A leucine on a target loop sat at the heart of this site, with arginines and tryptophans lining the surface nearby. The target was a recombinase family protein from Streptomyces, and the binder was a nanobody.

Target sequence: MASTQQDSQPAVPVRAVLYVCCERSLLRPALGAERAEEEGRAFAAERDITILETVTDPYGQPDPARRSGWQRVRELAHLGDIGMVIVRWPPSIAPEMPHDLRRRETSKLKEHGVDVRYSWAPPVAAGRPR

Starting nanobody: EVQLVESGGGLVQAGGSLRLSCAASGFTFAYSTMGWYRQAPGKQRVVVASIEFDGFAEYPDSVKGRFTISRDNAKNTVYLQMNSLKPEDTAVYYCAKASNRGYTLTLHWGQGTQVTVSS

Predicted structure:
Amino acid sequence: MASTQQDSQPAVPVRAVLYVCCERSLLRPALGAERAEEEGRAFAAERDITILETVTDPYGQPDPARRSGWQRVRELAHLGDIGMVIVRWPPSIAPEMPHDLRRRETSKLKEHGVDVRYSWAPPVAAGRPR
Amino acid sequence: EVQLVESGGGLVQAGGSLRLSCAASGFTFAYSTMGWYRQAPGKQRVVVASIEFDGFAEYPDSVKGRFTISRDNAKNTVYLQMNSLKPEDTAVYYCAKASNRGYTLTLHWGQGTQVTVSS
Repeated sequence: MASTQQDSQPAVPVRAVLYVCCERSLLRPALGAERAEEEGRAFAAERDITILETVTDPYGQPDPARRSGWQRVRELAHLGDIGMVIVRWPPSIAPEMPHDLRRRETSKLKEHGVDVRYSWAPPVAAGRPR
Repeated sequence: EVQLVESGGGLVQAGGSLRLSCAASGFTFAYSTMGWYRQAPGKQRVVVASIEFDGFAEYPDSVKGRFTISRDNAKNTVYLQMNSLKPEDTAVYYCAKASNRGYTLTLHWGQGTQVTVSS
């Protein structure tokens, strides 16, 4: 009987890919990408998530399936190398309309046991006056 | 169709203040990088403020500390608060929206609003 009552195995850190795809900034072209990477690494560190790989795409292609970096994300998920994709926010995956592109990609990742996590959220200002 | 309409320009004495507004339509404002540019007579149009989708702002040294960009995503509006104005700030001010079509940065402009700072 090899199993134990204490389950210490669930403490294995989640392995993630950090995916960066950000619009160019007006003064410093790389600002958005730099901030997204910094935010994503902070998000992972706060949660004991191991970033296996950082993947960056240039901004401009709305269909993630046509981006080389996102194709790498899909490959990592298919091979079972990761359990998570960290993305700054949903528009980095695909525009809000049409909704099917974003849902298509997140559903495909979930089929391989890969969750998408967002490292940025709008400030609670939407409910801020309490 | 992207539309940007600036307002709030005018004549002001040196040391004074003005607040510019830019009403935006025709795109998903909340996702967009927005900015303010200015063009003095005979000069190139140059950036004076940039604001990211999340409110992070940047300024060149020439206006830092005097100019503040802000956005109101609920109203699809960008603002430029200009304090401690100098005659050198006299220019046409343009609201701008960034677009990264095919990895090339393209800017959409408004019609501009004149700011004149008298000494």

That leucine, target Leu26, lay against binder Thr33 and Ser50 (numbering is sequential, with no antibody scheme). All structures and outcomes here were computed, and none was confirmed by experiment. Each trial was compared with the parent, the best design up to that point.

## Trial 1: position 56

Mutating phenylalanine 56 to glutamine in CDR2 greatly reduced predicted binding. The ring had rested against target Leu31 and Arg35, whereas glutamine reached only Arg35, probably leaving the leucine short of nonpolar cover. Binder Asn100 also lost its hydrogen bond to target Glu23.

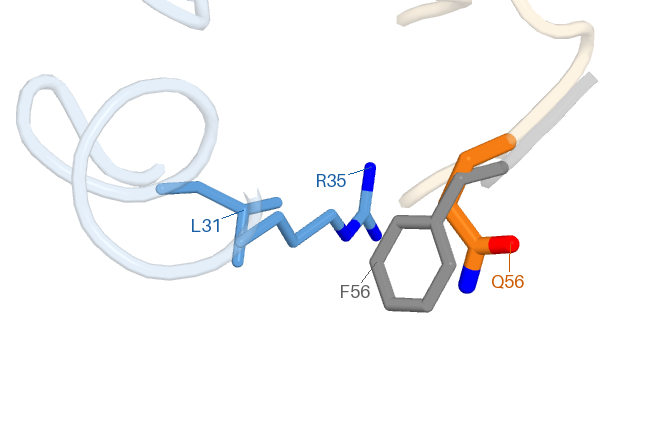
Phenylalanine 56 to glutamine beside target Leu31 and Arg35, with the old side chain gray, the new one orange and target residues blue. In every panel, a dashed line is a polar contact in that particular model; a bond that most other predictions lack is treated as absent in the text.

## Trial 2: positions 32, 50 and 102

Serine 32 to arginine, serine 50 to arginine and glycine 102 to leucine together ranked far lower, with no reliable pose. Arginine may have been too bulky where Ser50 had met target Leu26, but no mutation was isolated.

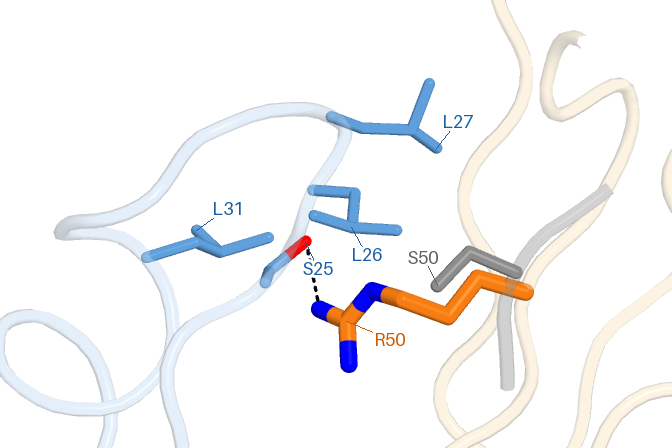
Serine 50 to arginine near target Ser25, Leu26, Leu27 and Leu31.

## Trial 3: positions 32 and 56

Predicted affinity decreased with serine 32 to asparagine plus phenylalanine 56 to tyrosine. The new ring still covered target Leu31 and Arg35. However, position 32 lost its faint contact with target Glu23, and binder Leu105 stopped packing against target Arg24.

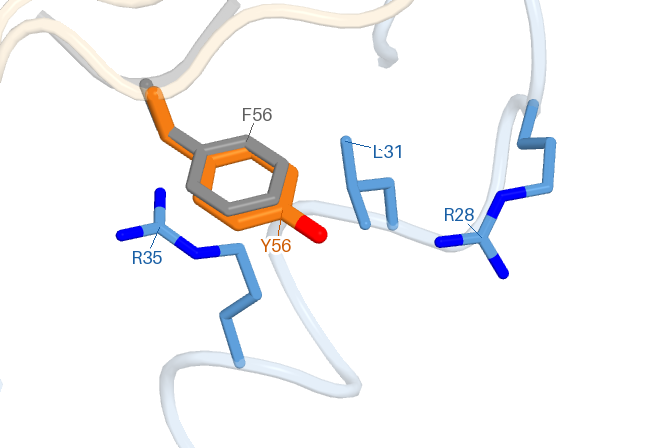
Phenylalanine 56 to tyrosine with target Arg28, Leu31 and Arg35.

## Trial 4: position 56 alone

By itself, phenylalanine 56 to tyrosine left predicted binding essentially unchanged, and the parent stayed. The ring kept its partners, although contacts elsewhere dropped out, including binder Asp54's salt bridge to target Arg88. This pointed to Asn32 as the likely liability in trial 3.

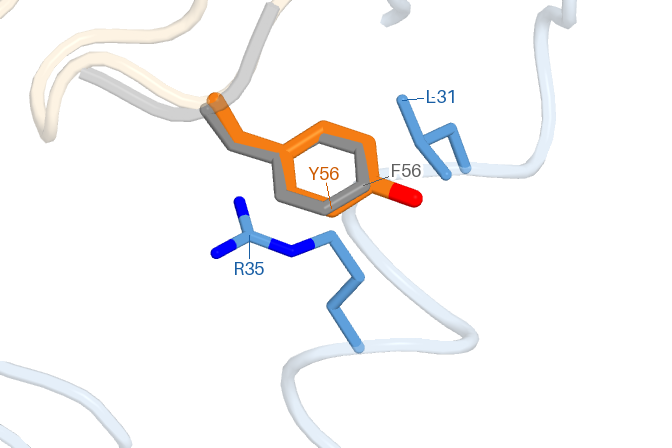
Phenylalanine 56 to tyrosine beside target Leu31 and Arg35.

## Trial 5: positions 53 and 58

Combining phenylalanine 53 to tyrosine with glutamate 58 to tryptophan had a strongly negative predicted effect. The complex could not be modelled with confidence. Binder Glu58 had lain along target Leu27 and Leu31 and formed a salt bridge with Arg28, which tryptophan could not supply.

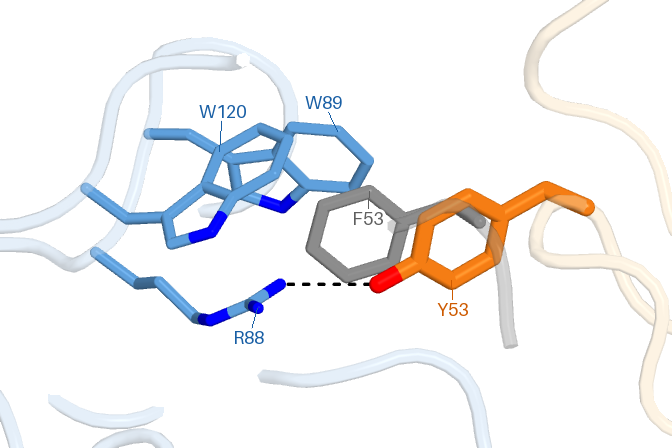
Phenylalanine 53 to tyrosine among target Arg88, Trp89 and Trp120.

## Trial 6: positions 31 and 50

Predicted affinity was far lower after tyrosine 31 to asparagine and serine 50 to tyrosine, and the binder's placement became uncertain. Tyr31 had covered target Trp89 and Pro91 and hydrogen bonded to Glu96. Losing those contacts, or crowding target Leu26 from position 50, could have been responsible.

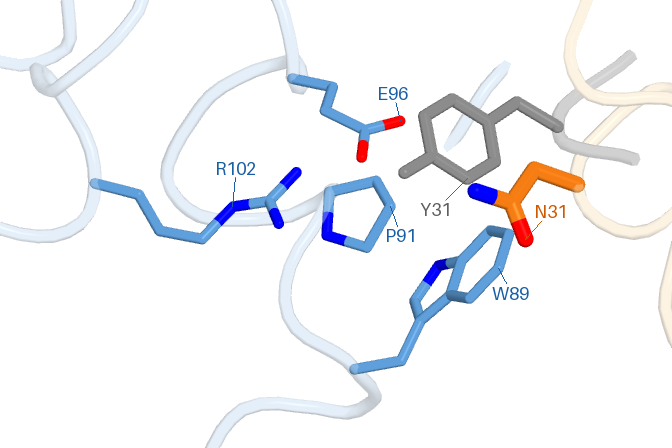
Tyrosine 31 to asparagine near target Trp89, Pro91 and Glu96.

## Trial 7: position 103

Changing tyrosine 103 to histidine in CDR3 left predicted binding about unchanged, and it was not kept. Tyrosine had spanned target Pro58, Tyr59 and Gly60. Histidine retained only Pro58, but a new backbone hydrogen bond to target Arg24 may have compensated.

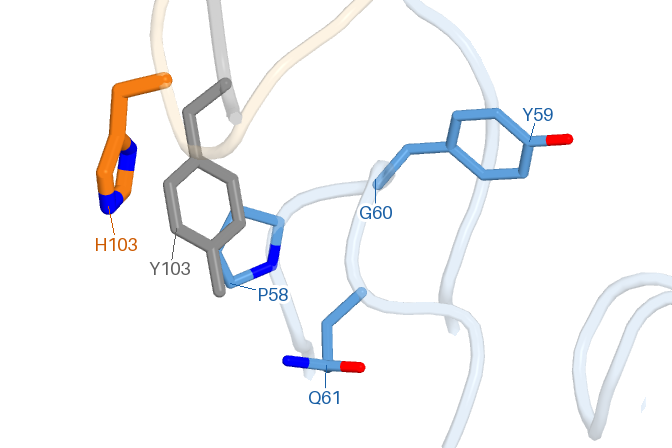
Tyrosine 103 to histidine alongside target Pro58, Tyr59, Gly60 and Gln61.

## Trial 8: position 53

Phenylalanine 53 to tyrosine alone improved predicted binding and gave a new parent. The ring stayed against target Trp89 and Trp120 and gained a hydrogen bond to Arg88, presumably through its hydroxyl. That apparently outweighed binder Tyr31 losing target Glu96. The result also implicated Trp58 in trial 5.

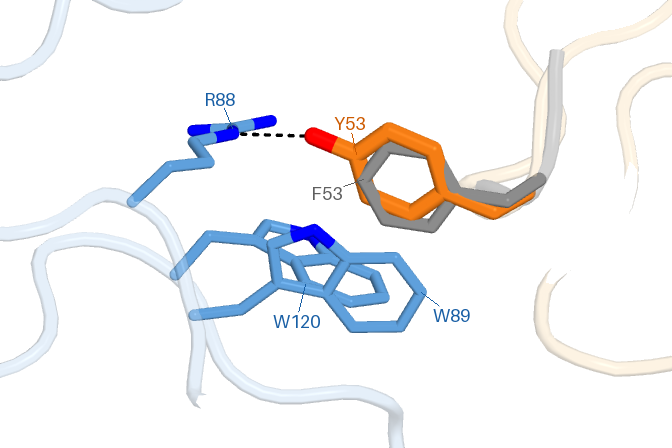
Phenylalanine 53 to tyrosine with target Arg88, Trp89 and Trp120.

## Trial 9: positions 31, 56 and 105

Tyrosine 31 to aspartate, phenylalanine 56 to tyrosine and leucine 105 to tyrosine ranked higher, and all three were carried forward. Asp31 still met target Trp89 and Pro91, and Tyr56 still met target Leu31 and Arg35. Tyr105 leaned on target Arg24, which leucine had only grazed. These modest changes did not reveal which mutation helped.

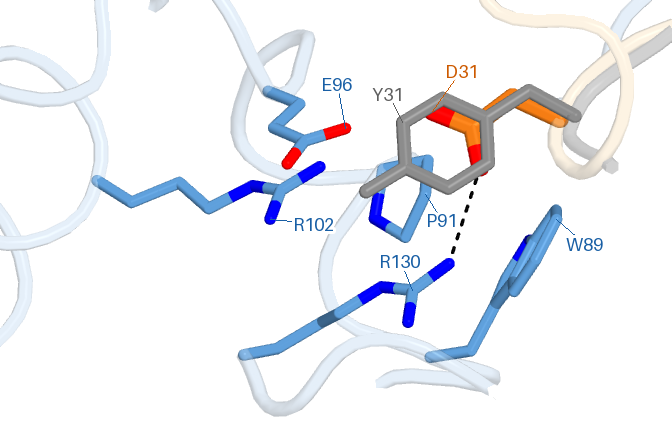
Tyrosine 31 to aspartate near target Trp89, Pro91, Glu96, Arg102 and Arg130.

## Trial 10: positions 52 and 105

Predicted affinity increased with glutamate 52 to methionine and the reversion of tyrosine 105 to leucine, making this the parent. Met52 traded a hydrogen bond to target Ser25 for packing against Ser25 and Gly32, while Leu105 made only glancing contacts. Binder Thr33 and Ser50 gained hydrogen bonds to the target backbone at Arg24 and Leu26, respectively. A flexible, nonpolar methionine may have seated that loop better, though it was never tested alone.

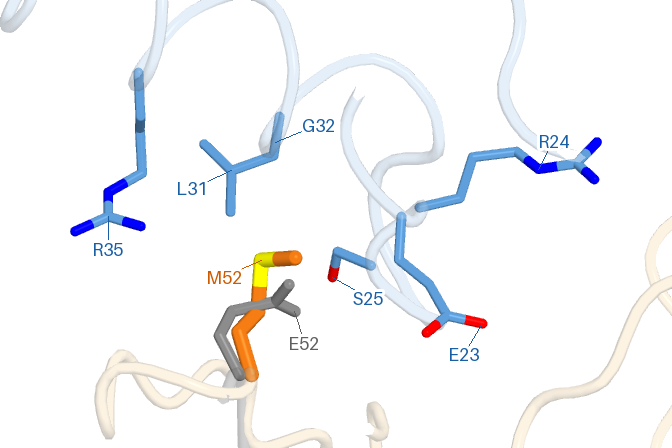
Glutamate 52 to methionine near target Ser25, Leu31, Gly32 and Arg35.

## Trial 11: positions 31, 54 and 102

Aspartate 31 to serine, aspartate 54 to isoleucine and glycine 102 to proline sharply reduced predicted binding, leaving no dependable pose. Asp54 had paired with both target Arg35 and Arg88, so removing its charge was a plausible cause. Proline could also have distorted CDR3.

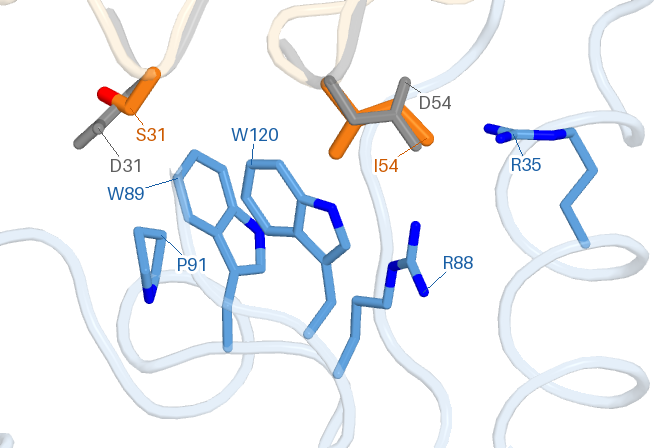
Aspartate 54 to isoleucine and aspartate 31 to serine, laid onto the parent's pose near target Arg35, Arg88, Trp89 and Pro91.

## Trial 12: positions 53, 56 and 58

The predicted effect of tyrosine 53 to valine, tyrosine 56 to glutamate and glutamate 58 to leucine was strongly negative. No convincing complex emerged, probably because CDR2 gave up two packing rings and its salt bridge to target Arg28 at once.

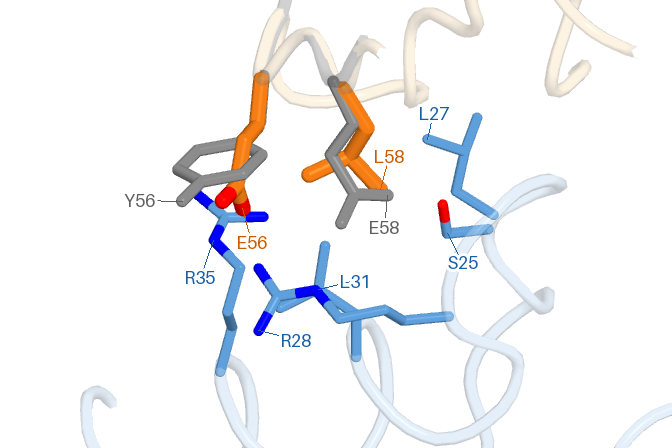
Glutamate 58 to leucine and tyrosine 56 to glutamate, overlaid on the parent's pose near target Leu27, Arg28, Leu31 and Arg35.

## Trial 13: positions 30 and 33

With alanine 30 to phenylalanine and threonine 33 to alanine, the design ranked far lower. Phe30 added packing against target Trp89 and Pro129. Ala33 still touched target Glu23 but lost Leu26 and the hydrogen bond to the Arg24 backbone. Those losses may have dominated, although the new ring could have carried its own cost.

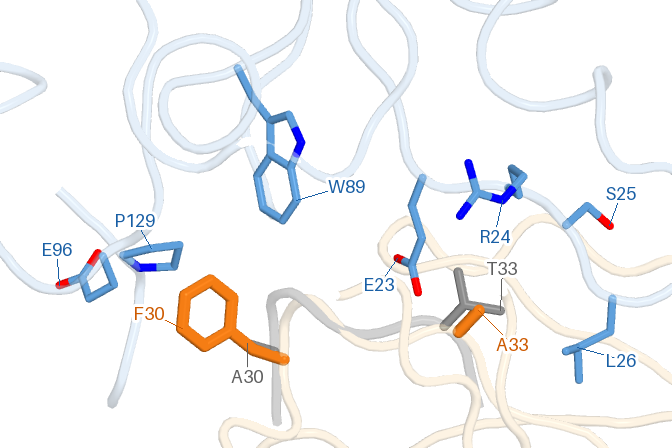
Threonine 33 to alanine and alanine 30 to phenylalanine with target Glu23, Arg24, Leu26, Trp89 and Pro129.

## Trial 14: positions 28, 98 and 100

Predicted affinity decreased steeply with threonine 28 to arginine, alanine 98 to lysine and asparagine 100 to serine, and the pose was unresolved. Asn100 had hydrogen bonded to target Arg24 and touched Tyr59 and Gly60. Serine may have been too short, and added positive charge may have suited this arginine-rich site poorly.

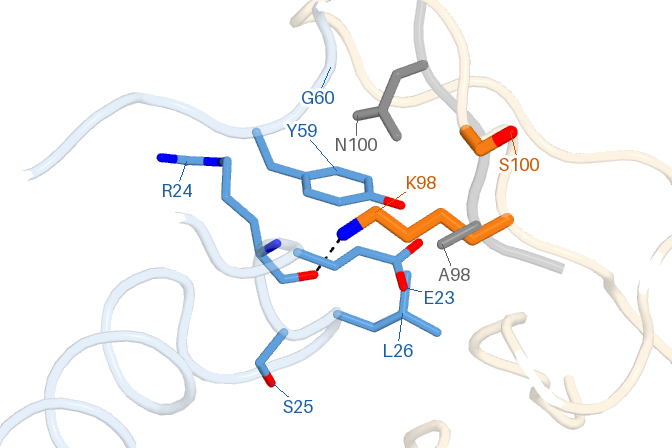
Asparagine 100 to serine and alanine 98 to lysine near target Glu23, Arg24, Leu26 and Tyr59.

## Trial 15: positions 33, 53 and 98

Threonine 33 to valine, tyrosine 53 to phenylalanine and alanine 98 to glycine gave much lower predicted affinity. Val33 and Phe53 preserved their packing but lost the hydrogen bonds to the target's Arg24 backbone and Arg88, respectively. This suggested that the hydroxyls mattered, though glycine may also have loosened CDR3.

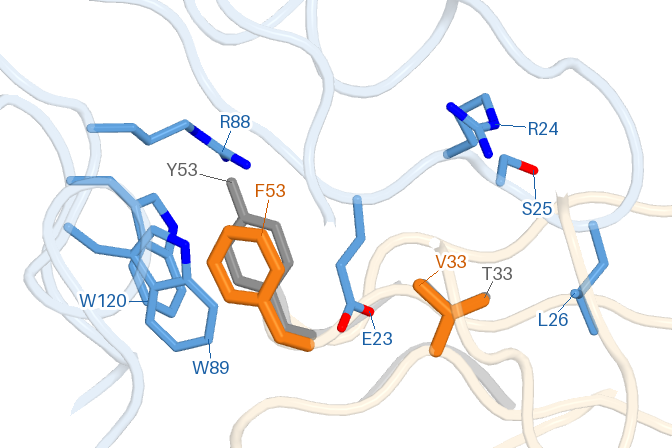
Threonine 33 to valine and tyrosine 53 to phenylalanine with target Arg24, Leu26, Arg88 and Trp89.

## Trial 16: positions 50 and 53

Serine 50 to threonine with tyrosine 53 to aspartate greatly reduced predicted binding, and the binder could not be placed reliably. Aspartate offered no ring for target Trp89 and Trp120, while threonine's extra methyl may have crowded target Leu26.

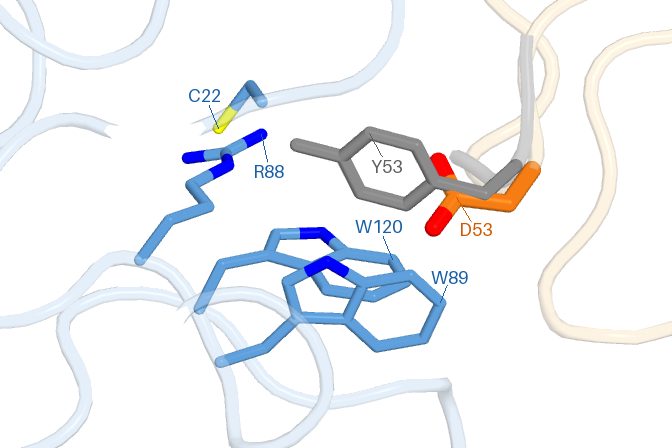
Tyrosine 53 to aspartate, laid onto the parent's pose beside target Arg88, Trp89 and Trp120.

## What the predictions favored

The best design came from trial 10 and ranked far higher than the start, with a confidently predicted interface. It carried tyrosine 31 to aspartate, glutamate 52 to methionine, phenylalanine 53 to tyrosine and phenylalanine 56 to tyrosine.

Final nanobody: EVQLVESGGGLVQAGGSLRLSCAASGFTFADSTMGWYRQAPGKQRVVVASIMYDGYAEYPDSVKGRFTISRDNAKNTVYLQMNSLKPEDTAVYYCAKASNRGYTLTLHWGQGTQVTVSS

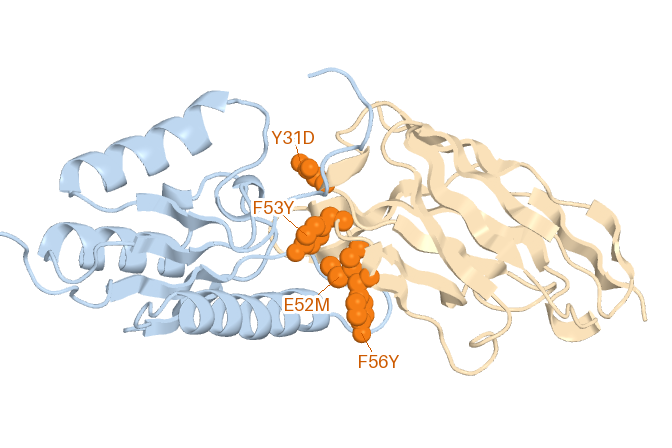
The final complex, with the target pale blue, the binder pale orange and side chains that differ from the start as orange spheres.

CDR2 carried much of the modelled interface. The clearest preferences, from single mutations, were for tyrosine at binder position 53, against the target's tryptophans and Arg88, and for either phenylalanine or tyrosine at 56, over target Leu31. Position 103 accepted tyrosine or histidine.

Less directly, the predictions favored acidic binder residues at 54 and 58 facing the target's arginines, and the small hydroxyl-bearing Thr33 and Ser50, together with Met52, around the target's Leu26 loop. Binder Asn100 linked target Arg24 and Tyr59, while position 31 did not need a ring. They disfavored combinations that enlarged positions 32 or 50, added positive charge, or stripped out the CDR2 rings, the acids at 54 and 58, or the hydroxyls at 33 and 53.